Mutating a minibinder against an exosome protein

The target is an exosome protein from Nitrososphaerota, possibly a single domain of it.

Target sequence: MRVLSVTARAICHATEDEGKVLKALENVLGSIDGARLRREQLTGHYGDPIRLFTLELLDEDKARAVLENLKRSLSVPEKLTLVSEAFEDKGGEGILYVRLDKQCAYLGRLKLSERDAIRLEVRIVGSLDDLKEEMGVQ

Starting binder: MEKKVIFDFFNKNGKLISTEEYNEETGKKVLDILKKMAAKGFVKLELDKEDEDGLEIRYRVYLK

Modelled complex:
């Protein structure tokens, strides 16, 4: 199984510290050196200004390290949720969609979250069975 | 008095690989997740033990 890339996105609300959001992203990715960072100014649902950070890791070794960090940091129920519900399998490749708590990530911990999350897209060459074995949930 | 919910995870070879303990609130959420996974064929979920005073409930989770 190969890990091709990881794209990470997070919203920084007007009341949030940009440096803390970027630190949370760095903790998830392990290193942002050589990653492509894009900043976008957006308008939120209530007209408030928000910033969207997008980081893209194209280095396969660093991308694999992100998946390995998920494996060792998430609980078994969380890993089961990812392989059962969050993997878009297309027969020989796919995308694993991961949503992580921003506050936990800032503190150096990985935890799945549905709300105001860091959104990861992990691009993989492999099957669902390959992912289950890689994540240690088989 | 706070109720504990404990899950023992076994790999496909029957080896215990993790034991995870939660409070009652989180344990109910984890149980719901594991029931969904069982329905999808990812695990087999079994009640192992429940204390008569209701302070501990323990499940076995077999990965497939």
């Amino acid at each position: 199984m190969r890990v091709l890339s990881v794209t990470a996105r997070a919203i920084c609300h007007a009341t949030e510290d940009e440096g803390k959001v970027l630190k949370a992203l760095e903790n998830v990715l392990g290193s942002i050196d050589g990653a492509r960072l894009r900043r976008e100014q957006l308008t939120g649902h209530y007209g408030d200004p928000i910033r969207l950070f997008t980081l893209e890791l194209l280095d396969e070794d660093k991308a694999r390290a992100v998946l390995e960090n998920l494996k060792r940091s998430l609980s078994v129920p969380e890993k089961l949720t990812l392989v059962s519900e969050a993997f878009e399998d297309k027969g020989g490749e796919g995308i694993l969609y991961v949503r992580l708590d921003k506050q936990c990530a800032y503190l150096g911990r990985l935890k799945l979250s549905e709300r105001d999350a860091i959104r990861l897209e992990v691009r993989i060459v492999g099957s669902l069975d390959d992912l289950k074995e890689e994540m240690g949930v088989q | 008095m706070e109720k504990k919910v404990i899950f023992d995870f076994f790999n496909k070879n029957g080896k215990l690989i993790s034991t995870e303990e939660y409070n009652e609130e989180t344990g109910k959420k984890v149980l719901d997740i594991l029931k969904k996974m069982a329905a999808k064929g990812f695990v087999k979920l079994e009640l192992d033990k429940e204390d008569e005073d209701g302070l501990e409930i323990r499940y076995r989770v077999y990965l497939k």

All structures here are computer models, and the effects on binding are predicted from them, not measured.

The first design changes the binder's Asn13 to Glu, Ser18 to Gly, Lys40 to Ser and Phe42 to Thr. Phe42, in a loop, rests against target Val83, Ser84 and Lys132, while helical Lys40 forms a salt bridge with target Glu85. Ser18 grazes target Val76, and Asn13 has no steady partner. The result is a large predicted loss, with no reliable binding pose. Removing an aromatic ring and a charge pair could explain it, though the four effects cannot be separated. The starting binder remains the current lead.

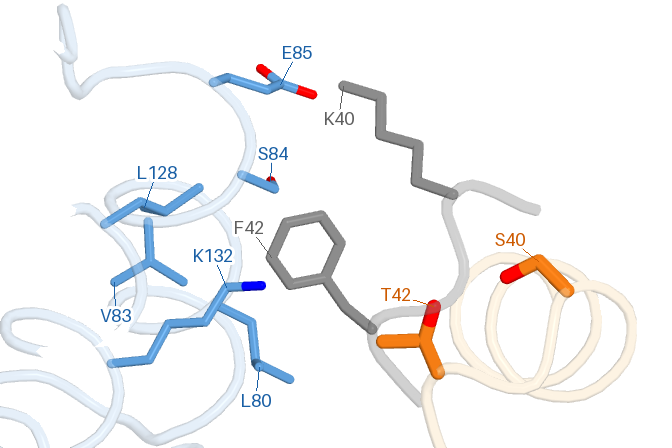
Phe42 to Thr and Lys40 to Ser near target Val83, Ser84, Glu85 and Lys132, with old side chains gray, new ones orange and target residues blue. Throughout, dashed lines are the polar contacts of just the one model drawn; the text counts only contacts that most of the models share.

Next come Ile33 to Met and Leu63 to Val. Ile33, on the helix, brushes target Pro77 and Thr81, and Leu63, on the fourth strand, sits against target Leu80, Val137 and Gln138. This design underperforms in silico and cannot be placed with confidence. Valine may be too short to reach that largely hydrophobic patch.

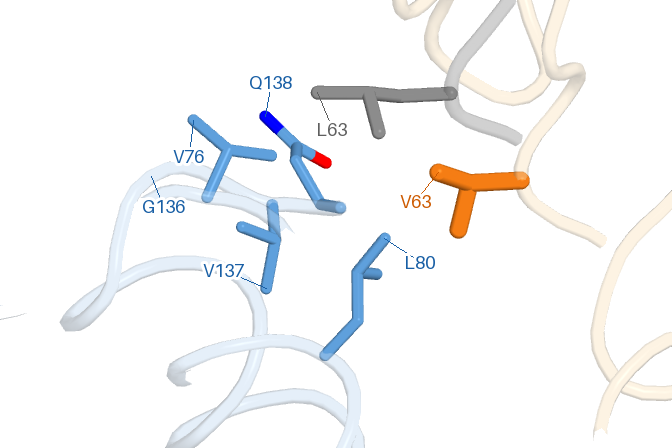
Leu63 to Val beside target Leu80, Val137 and Gln138.

The third design combines Met1 to Pro, Ser18 to Ala, Thr26 to Glu and Glu56 to Ile. Only Ser18, on the second strand, reaches the target, lightly, at Val76. Predicted affinity increases sharply, and this becomes the current lead, carrying all four mutations forward. Ala18 still only grazes Val76 and the others make no steady contact, so the contacts do not explain the gain.

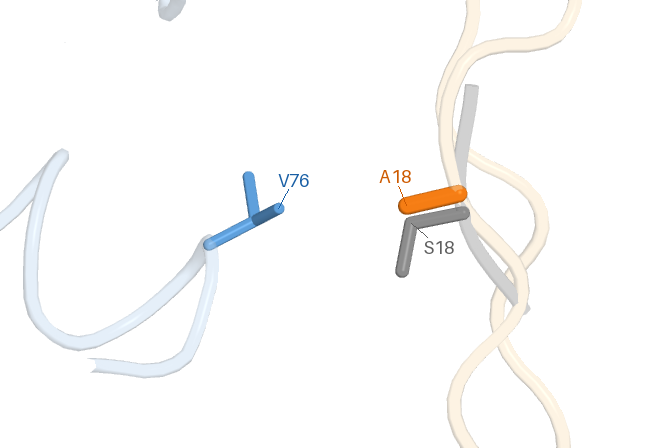
Ser18 to Ala beside target Val76.

On that background come Phe9 to Leu, Glu20 to Asp, Tyr22 to Lys and Leu63 to Tyr, all on strands. Phe9 covers target Val76 and Pro77, Glu20 lies against target Ser75 and Val76 and hydrogen-bonds to the latter's backbone, Tyr22 skims target Ser75 and Pro77, and Leu63 meets the target's Leu80 patch. The design is predicted to bind far worse, and its pose is uncertain. Disturbing two hydrophobic contacts at once is a plausible cause.

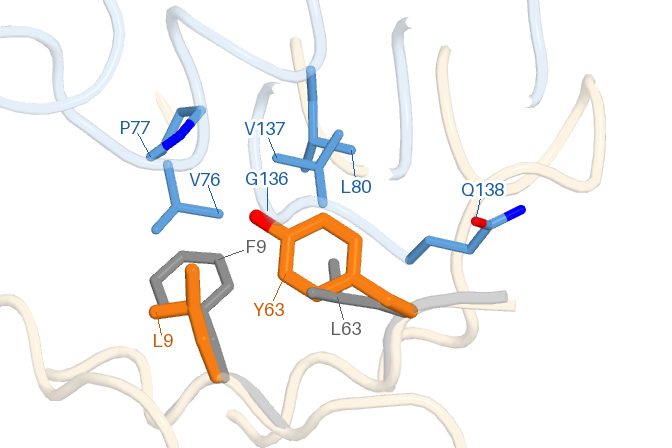
Leu63 to Tyr and Phe9 to Leu, overlaid on the earlier pose, with target Val76, Pro77, Leu80 and Val137.

Another design takes Phe9 to Trp, Asn11 to Thr, Glu20 to Leu and Met37 to Ile. Phe9 and Glu20 share target Val76, Asn11 just reaches target Gln138, and helical Met37 leans on target Leu80 and Ser84. It underperforms heavily in silico. No dependable pose emerges, so crowding by the larger tryptophan is only a guess.

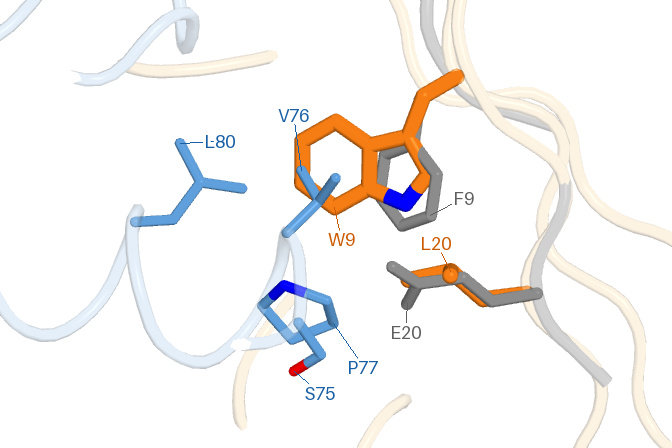
Glu20 to Leu and Phe9 to Trp, overlaid on the earlier pose, with target Ser75, Val76 and Pro77.

Ile33 to Leu and Phe42 to Lys alter a light contact with target Pro77 and Thr81 and the ring lying on target Val83, Ser84 and Lys132. Predicted affinity decreases. Leu33 settles onto Pro77, but Lys42 finds no steady partner, and the binder's Met37, Lys40 and Val43 lose target Ser84, Glu85 and Leu80 respectively. The ring probably steadies this whole region, and a positive charge is a poor match for Lys132.

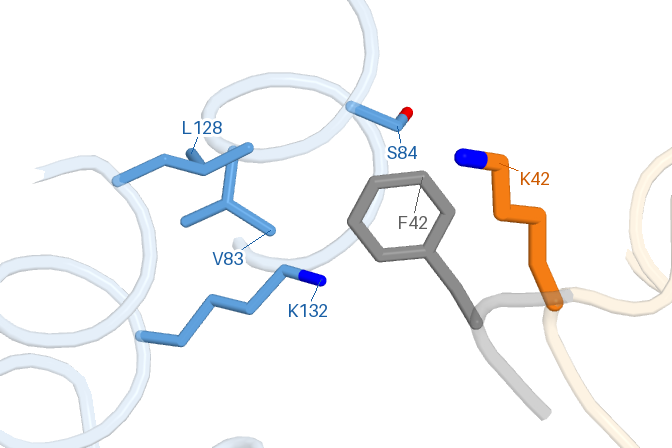
Phe42 to Lys near target Val83, Ser84 and Lys132.

The seventh design pairs Lys12 to Ala, in a loop resting on target Gln138, with Ile33 to Met, at the edge of target Pro77. The predicted loss is large. Met33 presses more closely on Pro77, but Ala12 hardly reaches Gln138, the binder's Leu63 loses that same partner, and Met37 loses target Ser84. The long lysine may help hold the target's C-terminal end in place.

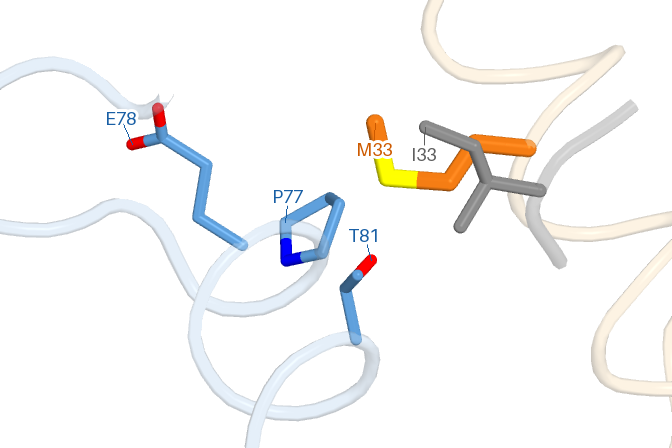
Ile33 to Met near target Pro77, Glu78 and Thr81.

Met37 to Glu and Phe42 to Thr replace two side chains that share target Ser84 and cover target Leu80 and Val83 respectively. This pair is predicted to bind worse. Glu37 hydrogen-bonds to Ser84 but sits near the like charge of target Glu85, while Thr42 only brushes target Lys132. One hydrogen bond apparently cannot repay the repulsion and lost packing.

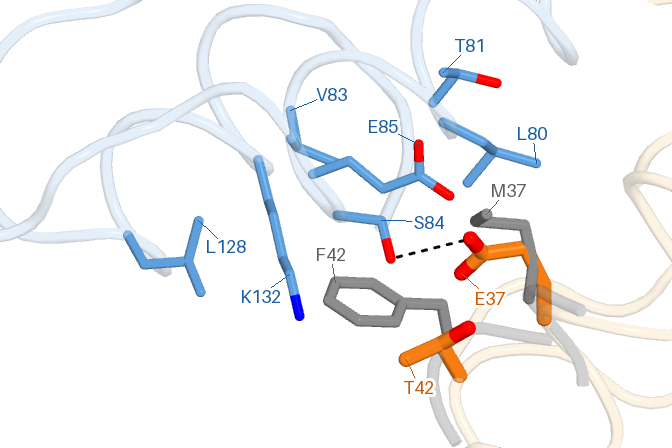
Met37 to Glu and Phe42 to Thr near target Ser84, Glu85 and Lys132.

The ninth design has Asn11 to Leu, Ala18 to Leu, Tyr22 to Leu and Met37 to Ile. The first three positions make glancing contacts around target Gln138, Val76 and Pro77, while Met37 lies on target Leu80 and Ser84. Predicted affinity decreases steeply. Without a trustworthy pose the cause is unclear, but extra leucines around the rim bring no evident benefit.

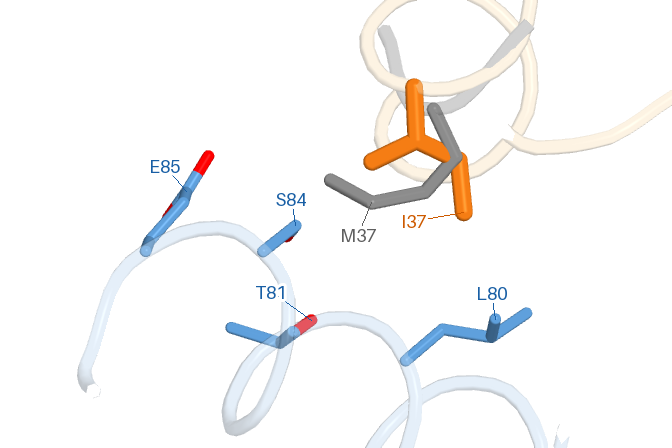
Met37 to Ile, overlaid on the earlier pose, with target Leu80 and Ser84.

Lys12 to Ser, Asn23 to Pro, Met37 to Glu and Phe42 to Asp follow. Asn23 has no steady target contact, whereas Lys12 meets target Gln138 and the other two flank target Ser84. The design underperforms by a wide margin in silico and has no settled pose. Two acids replacing hydrophobic residues near target Glu85 probably hurt, and proline may disrupt the second strand.

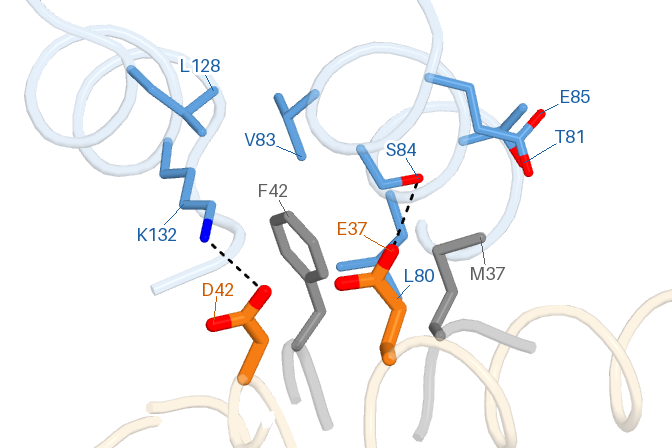
Met37 to Glu and Phe42 to Asp near target Leu80, Val83, Ser84 and Glu85.

Phe42 to Trp and Leu63 to Phe enlarge the residues facing the target's Val83 and Leu80 patches. The outcome is a predicted loss. Both keep their partners and Phe63 adds target Val76, yet the binder's Met37 comes off Leu80. Extra bulk may gain one contact by prying another apart.

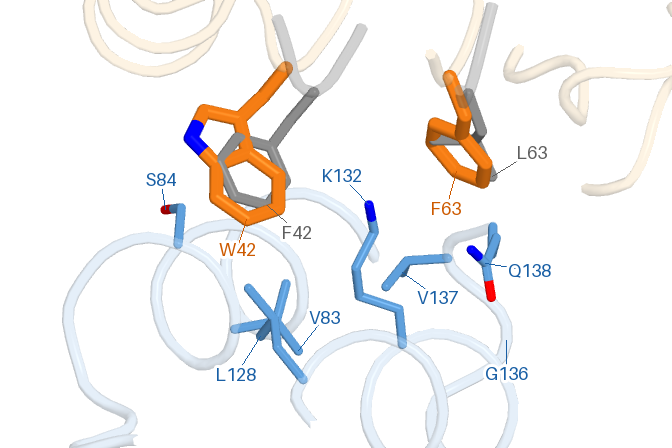
Leu63 to Phe and Phe42 to Trp near target Val83, Lys132, Val137 and Gln138.

The twelfth design makes Phe42 to Asp and Lys64 to Ile. Both original residues engage target Lys132, one by its ring and the other by a backbone hydrogen bond. It is predicted to bind worse. Asp42 only skims target Ser84, Ile64 has no steady contact, and the binder's Met37, Val43 and Leu63 each lose a partner. No salt bridge to Lys132 appears, suggesting that this site favors packing over an opposite charge.

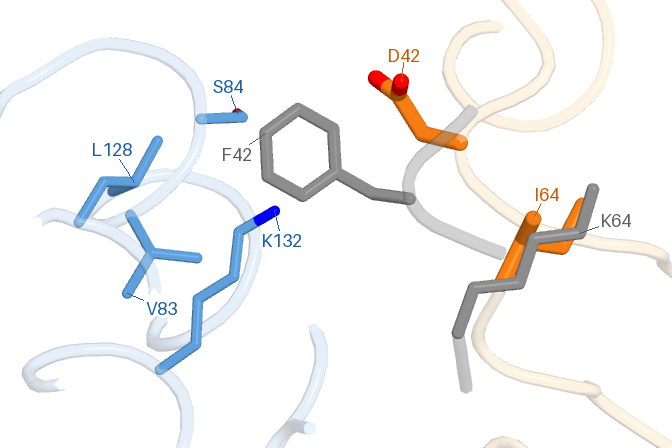
Phe42 to Asp and Lys64 to Ile near target Ser84 and Lys132.

Ile17 to Leu and Ile33 to Glu change light contacts, the first with target Gly136 and the second with target Pro77 and Thr81. A large predicted loss follows, with the binder's placement unresolved. Partly burying a carboxylate beside the nonpolar proline ring could be costly.

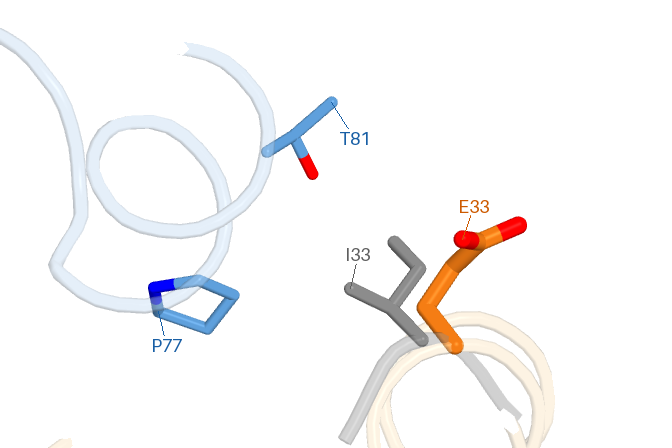
Ile33 to Glu near target Pro77 and Thr81.

Next are Glu20 to Leu, at the hydrogen bond to target Val76, and Phe42 to Leu, over target Val83, Ser84 and Lys132. Predicted affinity decreases greatly, and no convincing pose is found. Hydrophobicity alone may not substitute for the flat ring, although the mutation at position 20 could also be responsible.

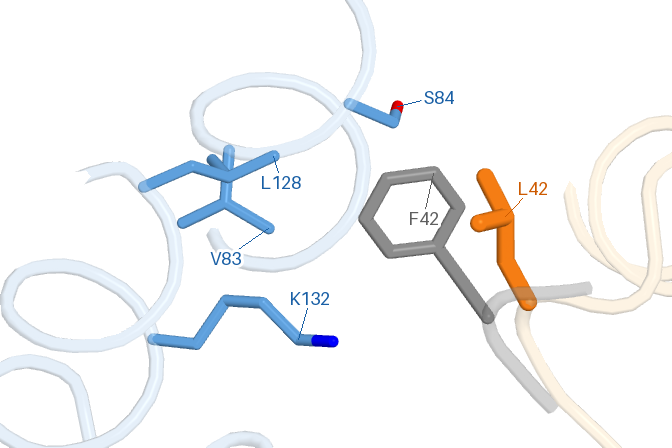
Phe42 to Leu, overlaid on the earlier pose, with target Val83, Ser84 and Lys132.

Tyr22 to Glu and Ile33 to Val alter two residues that both graze target Pro77. The design is predicted to bind much worse. Val33 keeps its faint contacts and Glu22 has none, small changes that hardly explain the size of the loss. Tyr22 may also support the binder's own fold.

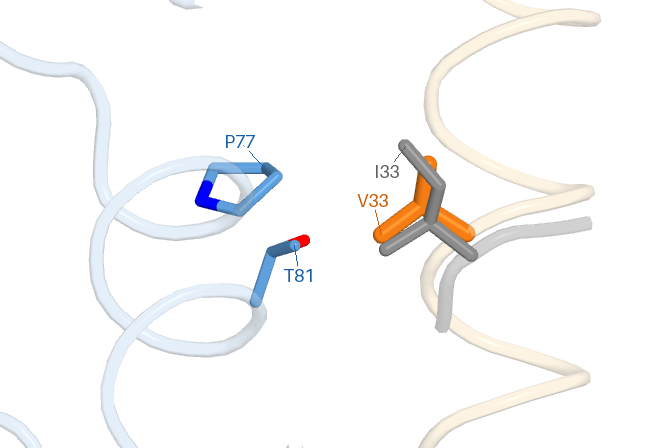
Ile33 to Val near target Pro77 and Thr81.

Glu20 to Asp and Met37 to Val shorten the residue hydrogen-bonded to target Val76 and the one spanning target Leu80 and Ser84. This design outperforms the current lead in silico and replaces it, so both mutations stay. Asp20 merely brushes target Pro77, Val37 keeps Leu80, and the binder's Lys40 loses its salt bridge, but Phe42 now also reaches target Leu128. Shorter side chains may let that ring seat better, though neither mutation can be credited alone.

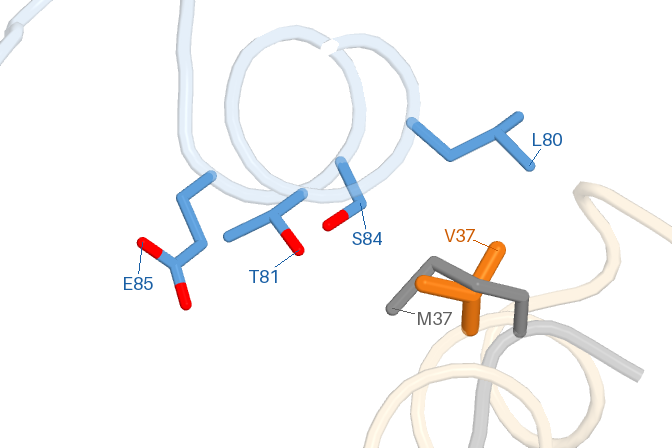
Met37 to Val near target Leu80, Ser84 and Glu85.

Ala18 to Phe and Phe42 to Asp then change a slight contact with target Val76 and the ring lying across target Val83, Ser84, Leu128 and Lys132. The predicted loss is large and leaves no reliable pose. That fits the other designs lacking Phe42, though bulk at position 18 may contribute.

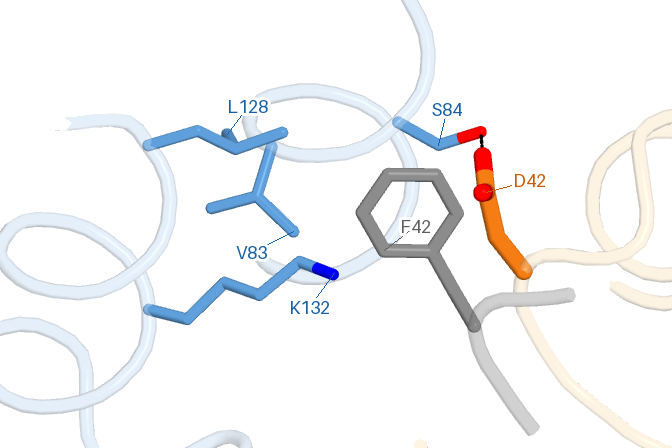
Phe42 to Asp near target Val83, Ser84, Leu128 and Lys132.

Asn11 to His, Ile33 to Val, Leu63 to Gln and Lys64 to Met come together. Asn11 and Ile33 lightly touch target Gln138 and Pro77 respectively, Leu63 covers target Leu80, Val137 and Gln138, and the Lys64 backbone bonds to target Lys132. The design underperforms badly in silico, with an uncertain pose. A polar amide facing Leu80 and Val137 is one likely cause.

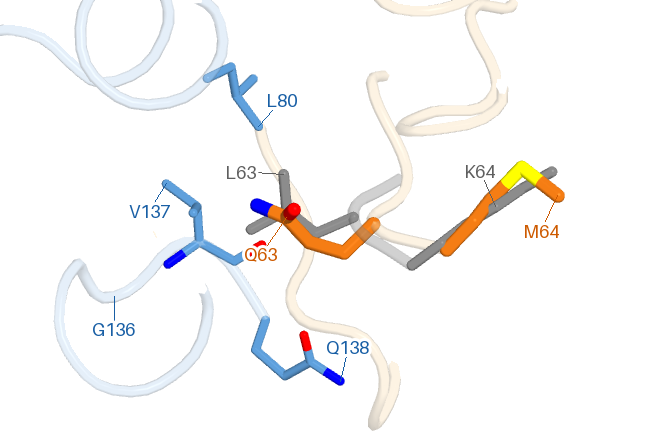
Leu63 to Gln and Lys64 to Met near target Leu80, Val137 and Gln138.

The best design overall carries Met1 to Pro, Ser18 to Ala, Glu20 to Asp, Thr26 to Glu, Met37 to Val and Glu56 to Ile. It is predicted to bind far better than the starting binder, with a confidently modelled interface.

Final sequence: PEKKVIFDFFNKNGKLIATDEYNEEEGKKVLDILKKVAAKGFVKLELDKEDEDGLIIRYRVYLK

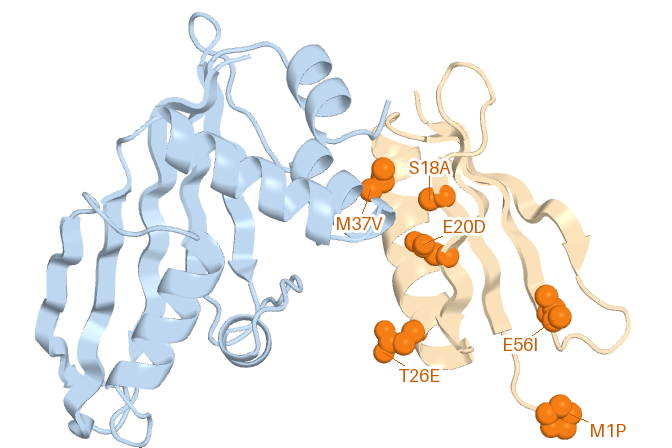
The final complex, with the target pale blue, the binder pale orange and side chains that differ from the start as orange spheres.

The predictions favor a binder with closely fitted hydrophobic side chains. Phe9 covers target Val76 and joins Val30 on target Pro77. Val37, Val43 and Leu63 gather around target Leu80, with Leu63 extending to target Val137 and Gln138. Phe42 spans target Val83, Ser84, Leu128 and Lys132, and every design replacing it is predicted to bind worse, as is every design replacing Leu63 or Ile33. At the edges, Lys12 rests on target Gln138, Lys40 hydrogen-bonds to the backbone of target Ser84, and the Lys64 backbone bonds to target Lys132. The salt bridge to target Glu85 and the hydrogen bond to target Val76 appear dispensable.

Because the mutations always come in groups, these preferences are inferences. They favor keeping phenylalanine at binder position 42, leucine at 63, a compact valine at 37 together with Asp20, and the lightly touching Tyr22 and Ile33. They argue against charged or polar residues on the hydrophobic patches, an acid beside target Glu85, and enlarging positions 42 and 63 together.